# Substitutions in a minibinder against a bacterial Sel1 repeat protein

The starting design is an 88-residue helical minibinder that lays its fourth helix across the helices of a bacterial Sel1 repeat family protein. Its first and third helices and nearby loops add contacts on either side.

Target sequence: MKTFRHLSLTLFLTGAICIGQAWAGYDEGMNAYTSGDFDTAAREFKLLATAGDKESQYMLGLLHEEGQGVVKDDVEAAHWYARSAGQGYVDAYFALGQLFVHRQGERQDRMAAHHWFSLAKEHGHRLGDQEMQRNLNAMTPDMADMARNRYRTAARR

Starting design: MSKDFDEAAKKIFEKAKKFAKKYNFNLSEEDYKTLKKLLAKFKKLGFGKFSAREQLEIIKKELNYADMKILLLILRNFKKYFKKLKKE

All structures and outcomes here are computed, and none comes from a lab measurement. Each variant is compared with the reference, meaning the best design so far. Substitutions always refer to the binder.

## Helix 4 and its flanking contacts

The first variant is K69F. The binder's K69 rests against the target's L62, forms a salt bridge with E65 and hydrogen bonds to Q98. The modelled interaction gets much weaker, with no reliable placement of the binder. Phenylalanine can supply neither polar contact, which probably accounts for the loss.

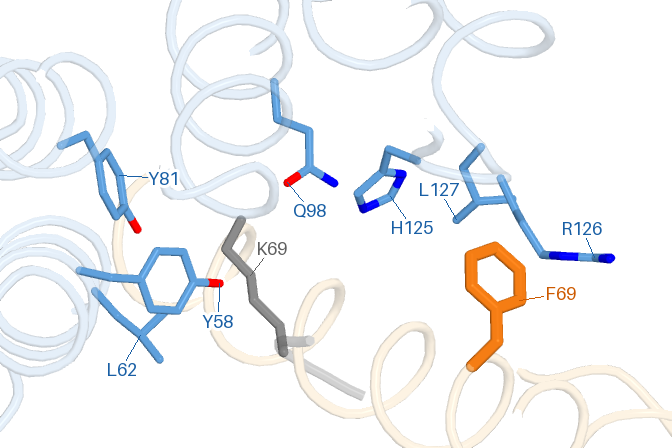
K69F overlaid on the reference pose near the target's L62 and Q98, with the old side chain gray, the new one orange and target residues blue. Only one of the repeated predictions is pictured each time, with dashes for its possible hydrogen bonds; some don't hold up in repeat predictions, and the text doesn't count them.

Next come Y23R and L72M. Y23, in helix 1, hydrogen bonds to the target's E66, while L72 sits against its M30, Y33 and M59. The prediction hardly moves, so the reference stays. M72 keeps the same hydrophobic partners and R23 bonds to the target's Q98 instead, though the binder's K22 loses its salt bridge to E66.

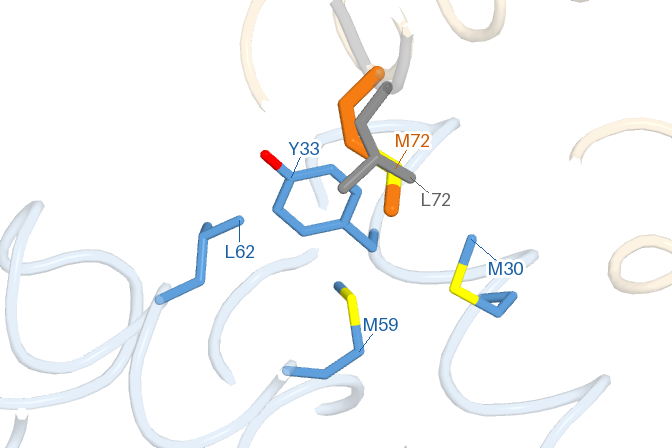
L72M beside the target's M30, Y33, M59 and L62.

L56V, M68K, K69H and K79S arrive together. L56 grazes the target's Y26 and M30, M68 leans on Y58, K69 holds L62, E65 and Q98, and K79 hydrogen bonds to N31, T34 and S35. This set is expected to hurt badly and yields no trustworthy pose. Shortening residue 69 and putting a charge at 68 are plausible causes, but neither is isolated.

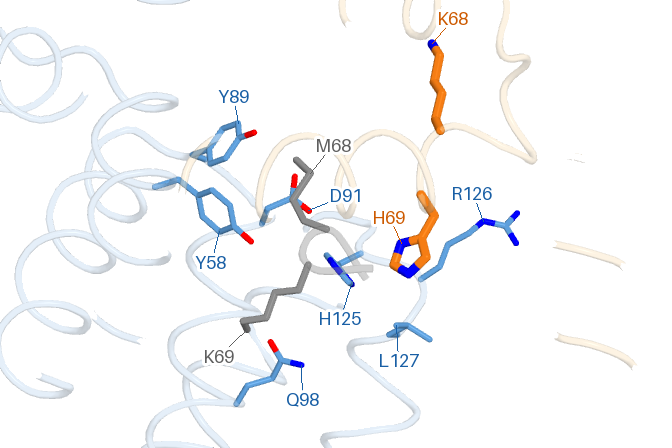
K69H and M68K overlaid on the reference pose, with the target's Y58, D91 and Q98.

Another variant pairs N24G with M68L. The backbone of loop residue N24 bonds to the target's R134, and M68 contacts its Y58. The pair outperforms the start in silico and becomes the reference. G24 keeps the backbone bond, which needs no side chain, and L68 touches the target's D91 as well as Y58. Leucine may fit more snugly, or glycine may relax the loop.

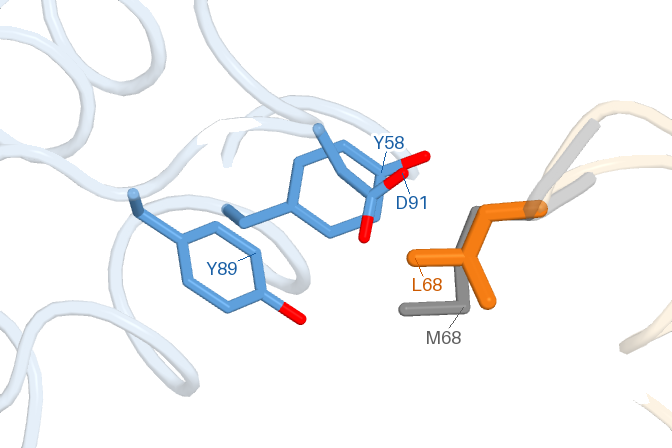
M68L among the target's Y58, Y89 and D91.

K69R and K79T change both ends of helix 4. In this reference, K69 contacts the target's L62 and Q98, and K79 bonds around N31, T34 and S35. The modelled interaction is essentially unchanged, and the pair is not kept. R69 retains L62 and pairs with the target's E65 but lacks the Q98 bond, while T79 simply rests on T34. A flat result could mean two neutral changes or two that cancel.

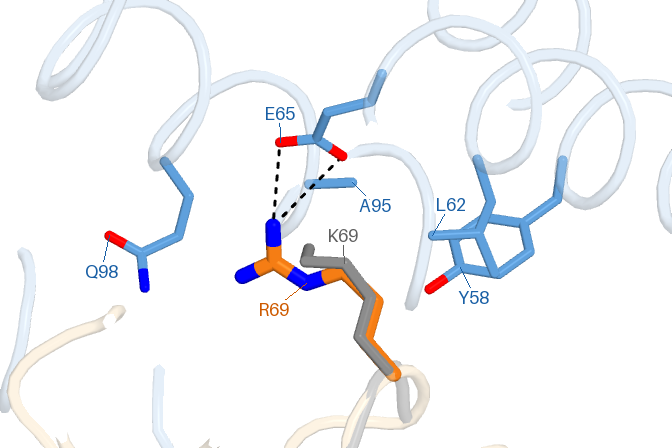
K69R with the target's L62, E65, A95 and Q98.

## Helix 1 and the loops

The next variant combines F19Y, L63K, Y65F and L71V. F19 lies against the target's E66, L63 and L71 only brush R126, and Y65 skims R126 and L127. The modelled interaction gets stronger, and all four carry forward.

Y19 adds a hydrogen bond to the target's E66, as its new hydroxyl allows. The binder's K60, E62 and F65 gain backbone-mediated bonds with the target's R126, and its Y23 gains one with R134. K63 remains marginal and V71 makes no lasting contact. Both the hydroxyl and a better-seated loop could contribute, so no single substitution gets the credit.

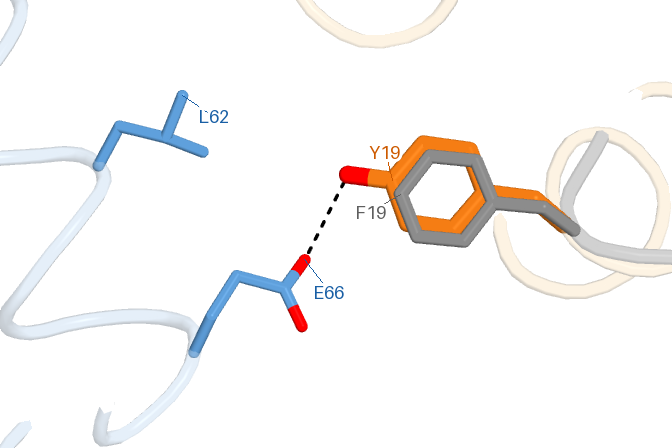
F19Y next to the target's L62 and E66.

F25K, A52L, A66Y and D67Y are then applied together. F25 nestles against the target's F94, L127 and E131, and A52 touches M30. A66 meets the target's H125, R126 and L127, while D67 contacts F94 and bonds to Q98. The variant underperforms severely in silico, without a dependable binding position. It replaces an aromatic contact with a charge and enlarges three small residues, so lost packing and crowding are both candidates.

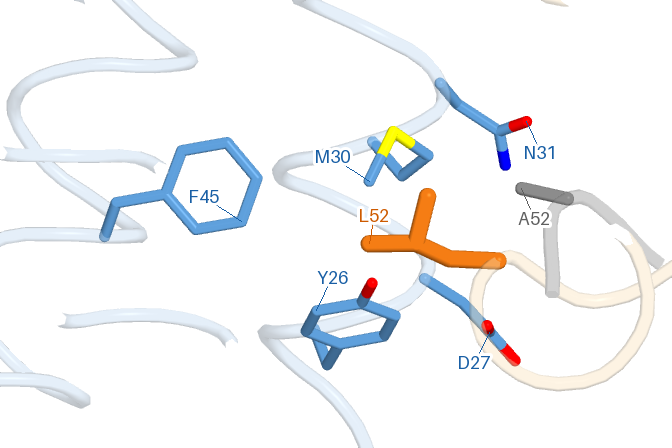
A52L overlaid on the reference pose near the target's Y26, M30 and N31.

## Along the face of helix 4

K69R now appears alone, replacing a lysine that contacts the target's L62, E65 and Q98. It is expected to hurt. Arginine keeps L62 and the E65 salt bridge but only presses against Q98, and the binder's D67 also loses its bond to that glutamine. The broad guanidinium group seems to disturb an arrangement that lysine's compact tip fits, so positive charge alone is probably insufficient.

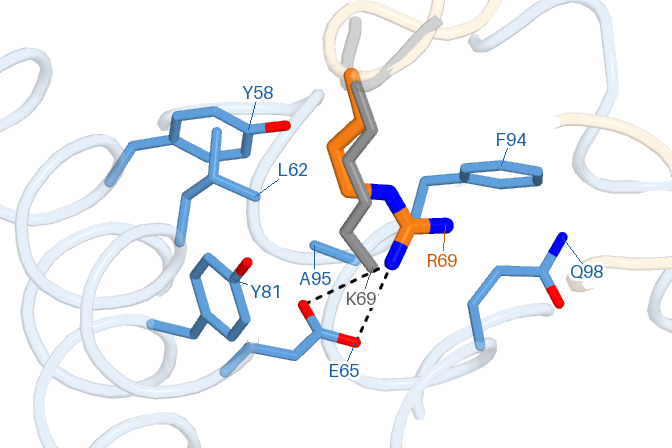
K69R among the target's L62, E65, F94 and Q98.

With K63F and R76Q, the residues replaced are K63, at the fringe of the target's R126, and R76, which bonds to Y33 and lies along T34 and F38. The modelled interaction gets weaker. F63 finds no stable partner, Q76 retains only T34, and the binder's Y19 and Y23 lose contacts too. Glutamine may be too short to span this aromatic patch, although the loop substitution could share the blame.

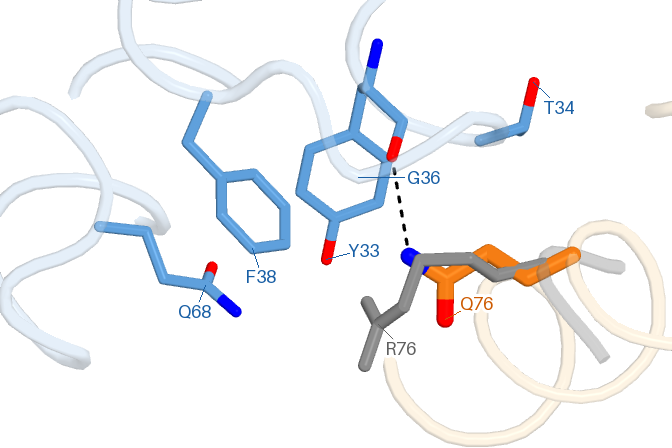
R76Q facing the target's Y33, T34 and F38.

Then come F65Y and L75M. F65 makes a backbone bond with the target's R126, and L75 sits on T34. In silico the variant ties with the reference, which stays. Y65 preserves the bond, suggesting that either ring will do. M75 reaches the target's M30 as well, but the binder's R76 loses its bond to Y33.

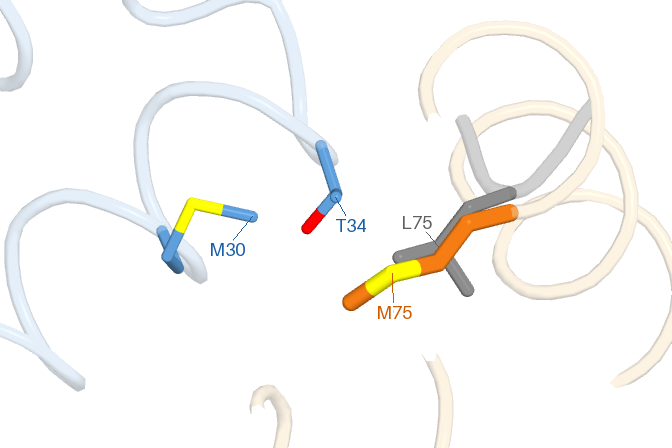
L75M beside the target's M30 and T34.

S51H is paired with L72M. S51 has only a glancing contact with the target's D27, while L72 covers M30, Y33 and M59. This combination underperforms in silico. Both new residues keep their predecessors' contacts, yet backbone bonds to the target's R126 and R134 disappear elsewhere. The local contacts don't explain this, and since L72M also appeared in a neutral variant, methionine cannot be singled out.

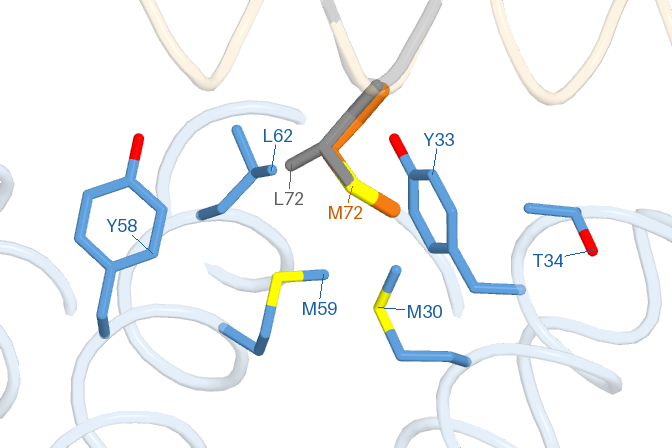
L72M with the target's M30, Y33, Y58 and M59.

K79T by itself replaces the lysine that hydrogen bonds to the target's N31, T34 and S35. It is expected to help and becomes the reference. T79 keeps only the packing against T34, while the binder's K69 gains contact with the target's A95 and R76 settles onto Y33. The binder's A52 and F65 lose contacts.

A short side chain may let the helix seat better, which would outweigh exposed hydrogen bonds from a flexible lysine. The earlier tie for K69R with K79T could therefore reflect cancellation, though that reference was different.

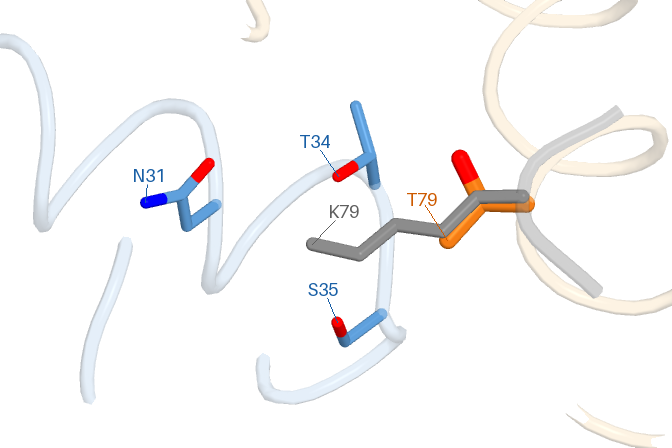
K79T opposite the target's N31, T34 and S35.

## The middle and far end of helix 4

K69R is next combined with K83Q. K69 now touches the target's L62, A95, E65 and Q98, whereas K83 has no consistent partner. The modelled interaction gets weaker. Q83 just reaches the target's S35, and R69 gives up A95. Both R69 and the binder's D67 lack their Q98 hydrogen bonds, the same pattern as with K69R alone.

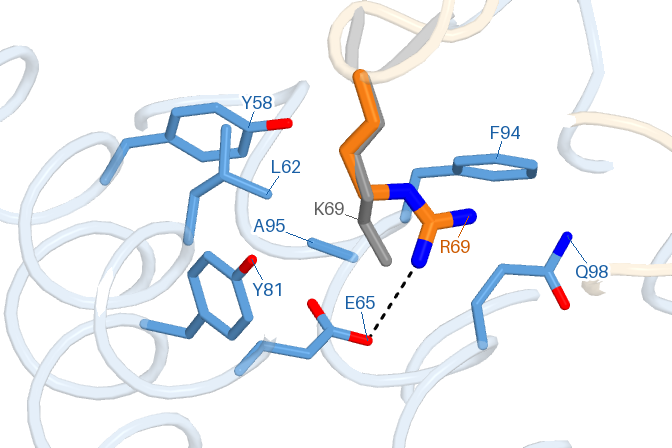
K69R near the target's L62, E65, A95 and Q98.

K63N, L68R, K69I and L72F follow as a group. K63 skims the target's R126, L68 fits against Y58, Y89 and D91, K69 holds its site around E65 and Q98, and L72 contacts Y33 and M59. The set is expected to hurt greatly, and no convincing complex emerges. Isoleucine cannot make lysine's polar contacts, and the larger residues at 68 and 72 may crowd the surface, but their shares cannot be separated.

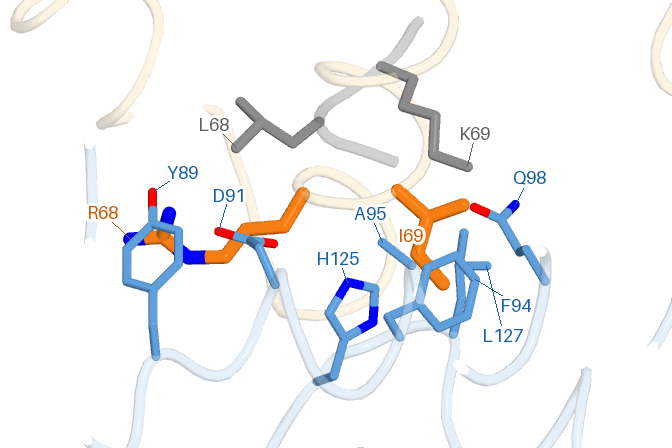
K69I and L68R overlaid on the reference pose, with the target's Y89, D91, F94 and Q98.

K83Q alone replaces a lysine with no persistent target contact. The prediction stays level, so it is not kept. Q83 hydrogen bonds to the target's S35, but such an exposed bond probably adds little. This points to K69R as the cause of the loss when the two were paired.

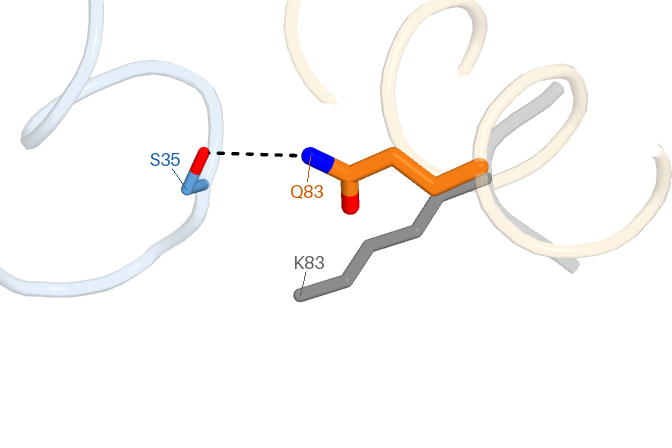
K83Q beside the target's S35.

## The resulting interface

The best design overall carries F19Y, N24G, L63K, Y65F, M68L, L71V and K79T. Its modelled interaction is much stronger than the start's, and its interface is confidently predicted.

Final design: MSKDFDEAAKKIFEKAKKYAKKYGFNLSEEDYKTLKKLLAKFKKLGFGKFSAREQLEIIKKEKNFADLKIVLLILRNFTKYFKKLKKE

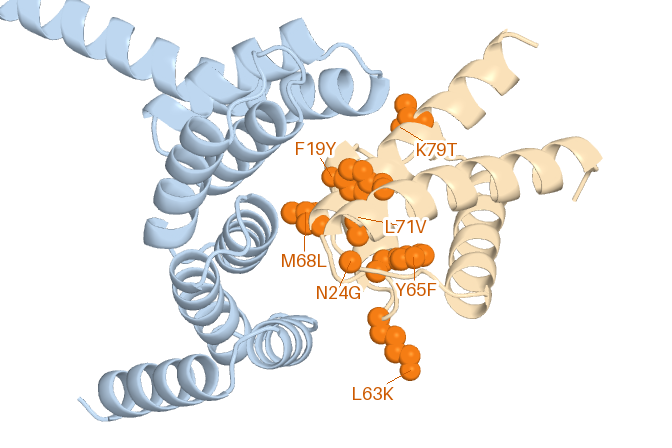
The whole final complex, with the target pale blue, the binder pale orange and side chains that differ from the start as orange spheres.

## What this target wants

The predictions favor lysine at binder position 69, long enough to pass the target's L62 and tipped to engage E65 and Q98. Around it, they favor leucine at 68 against the target's Y58 and Y89, and medium-sized hydrophobic residues at 72 and 75 over Y33, M59 and T34. Further along, a long arginine at 76 spans the target's Y33 and F38, and a compact threonine at 79 suits T34.

On the flank, the favored design offers tyrosine hydroxyls at 19 and 23, plus K22, to the target's E66. It keeps F25 against the target's F94 and L127, and small A66 and D67 in the loop beside R126 and Q98. Its R53 and K60 pair with the target's E55 and D91. Most of these preferences are inferred from contacts or grouped substitutions.

The clearest thing to avoid is replacing K69, even with arginine. The predictions also argue, less directly, against positive charge at 25 or 68, bulk at 52, 66 and 67, and shortening R76. Extra contacts at the edge, as at 75 and 83, bring no predicted gain.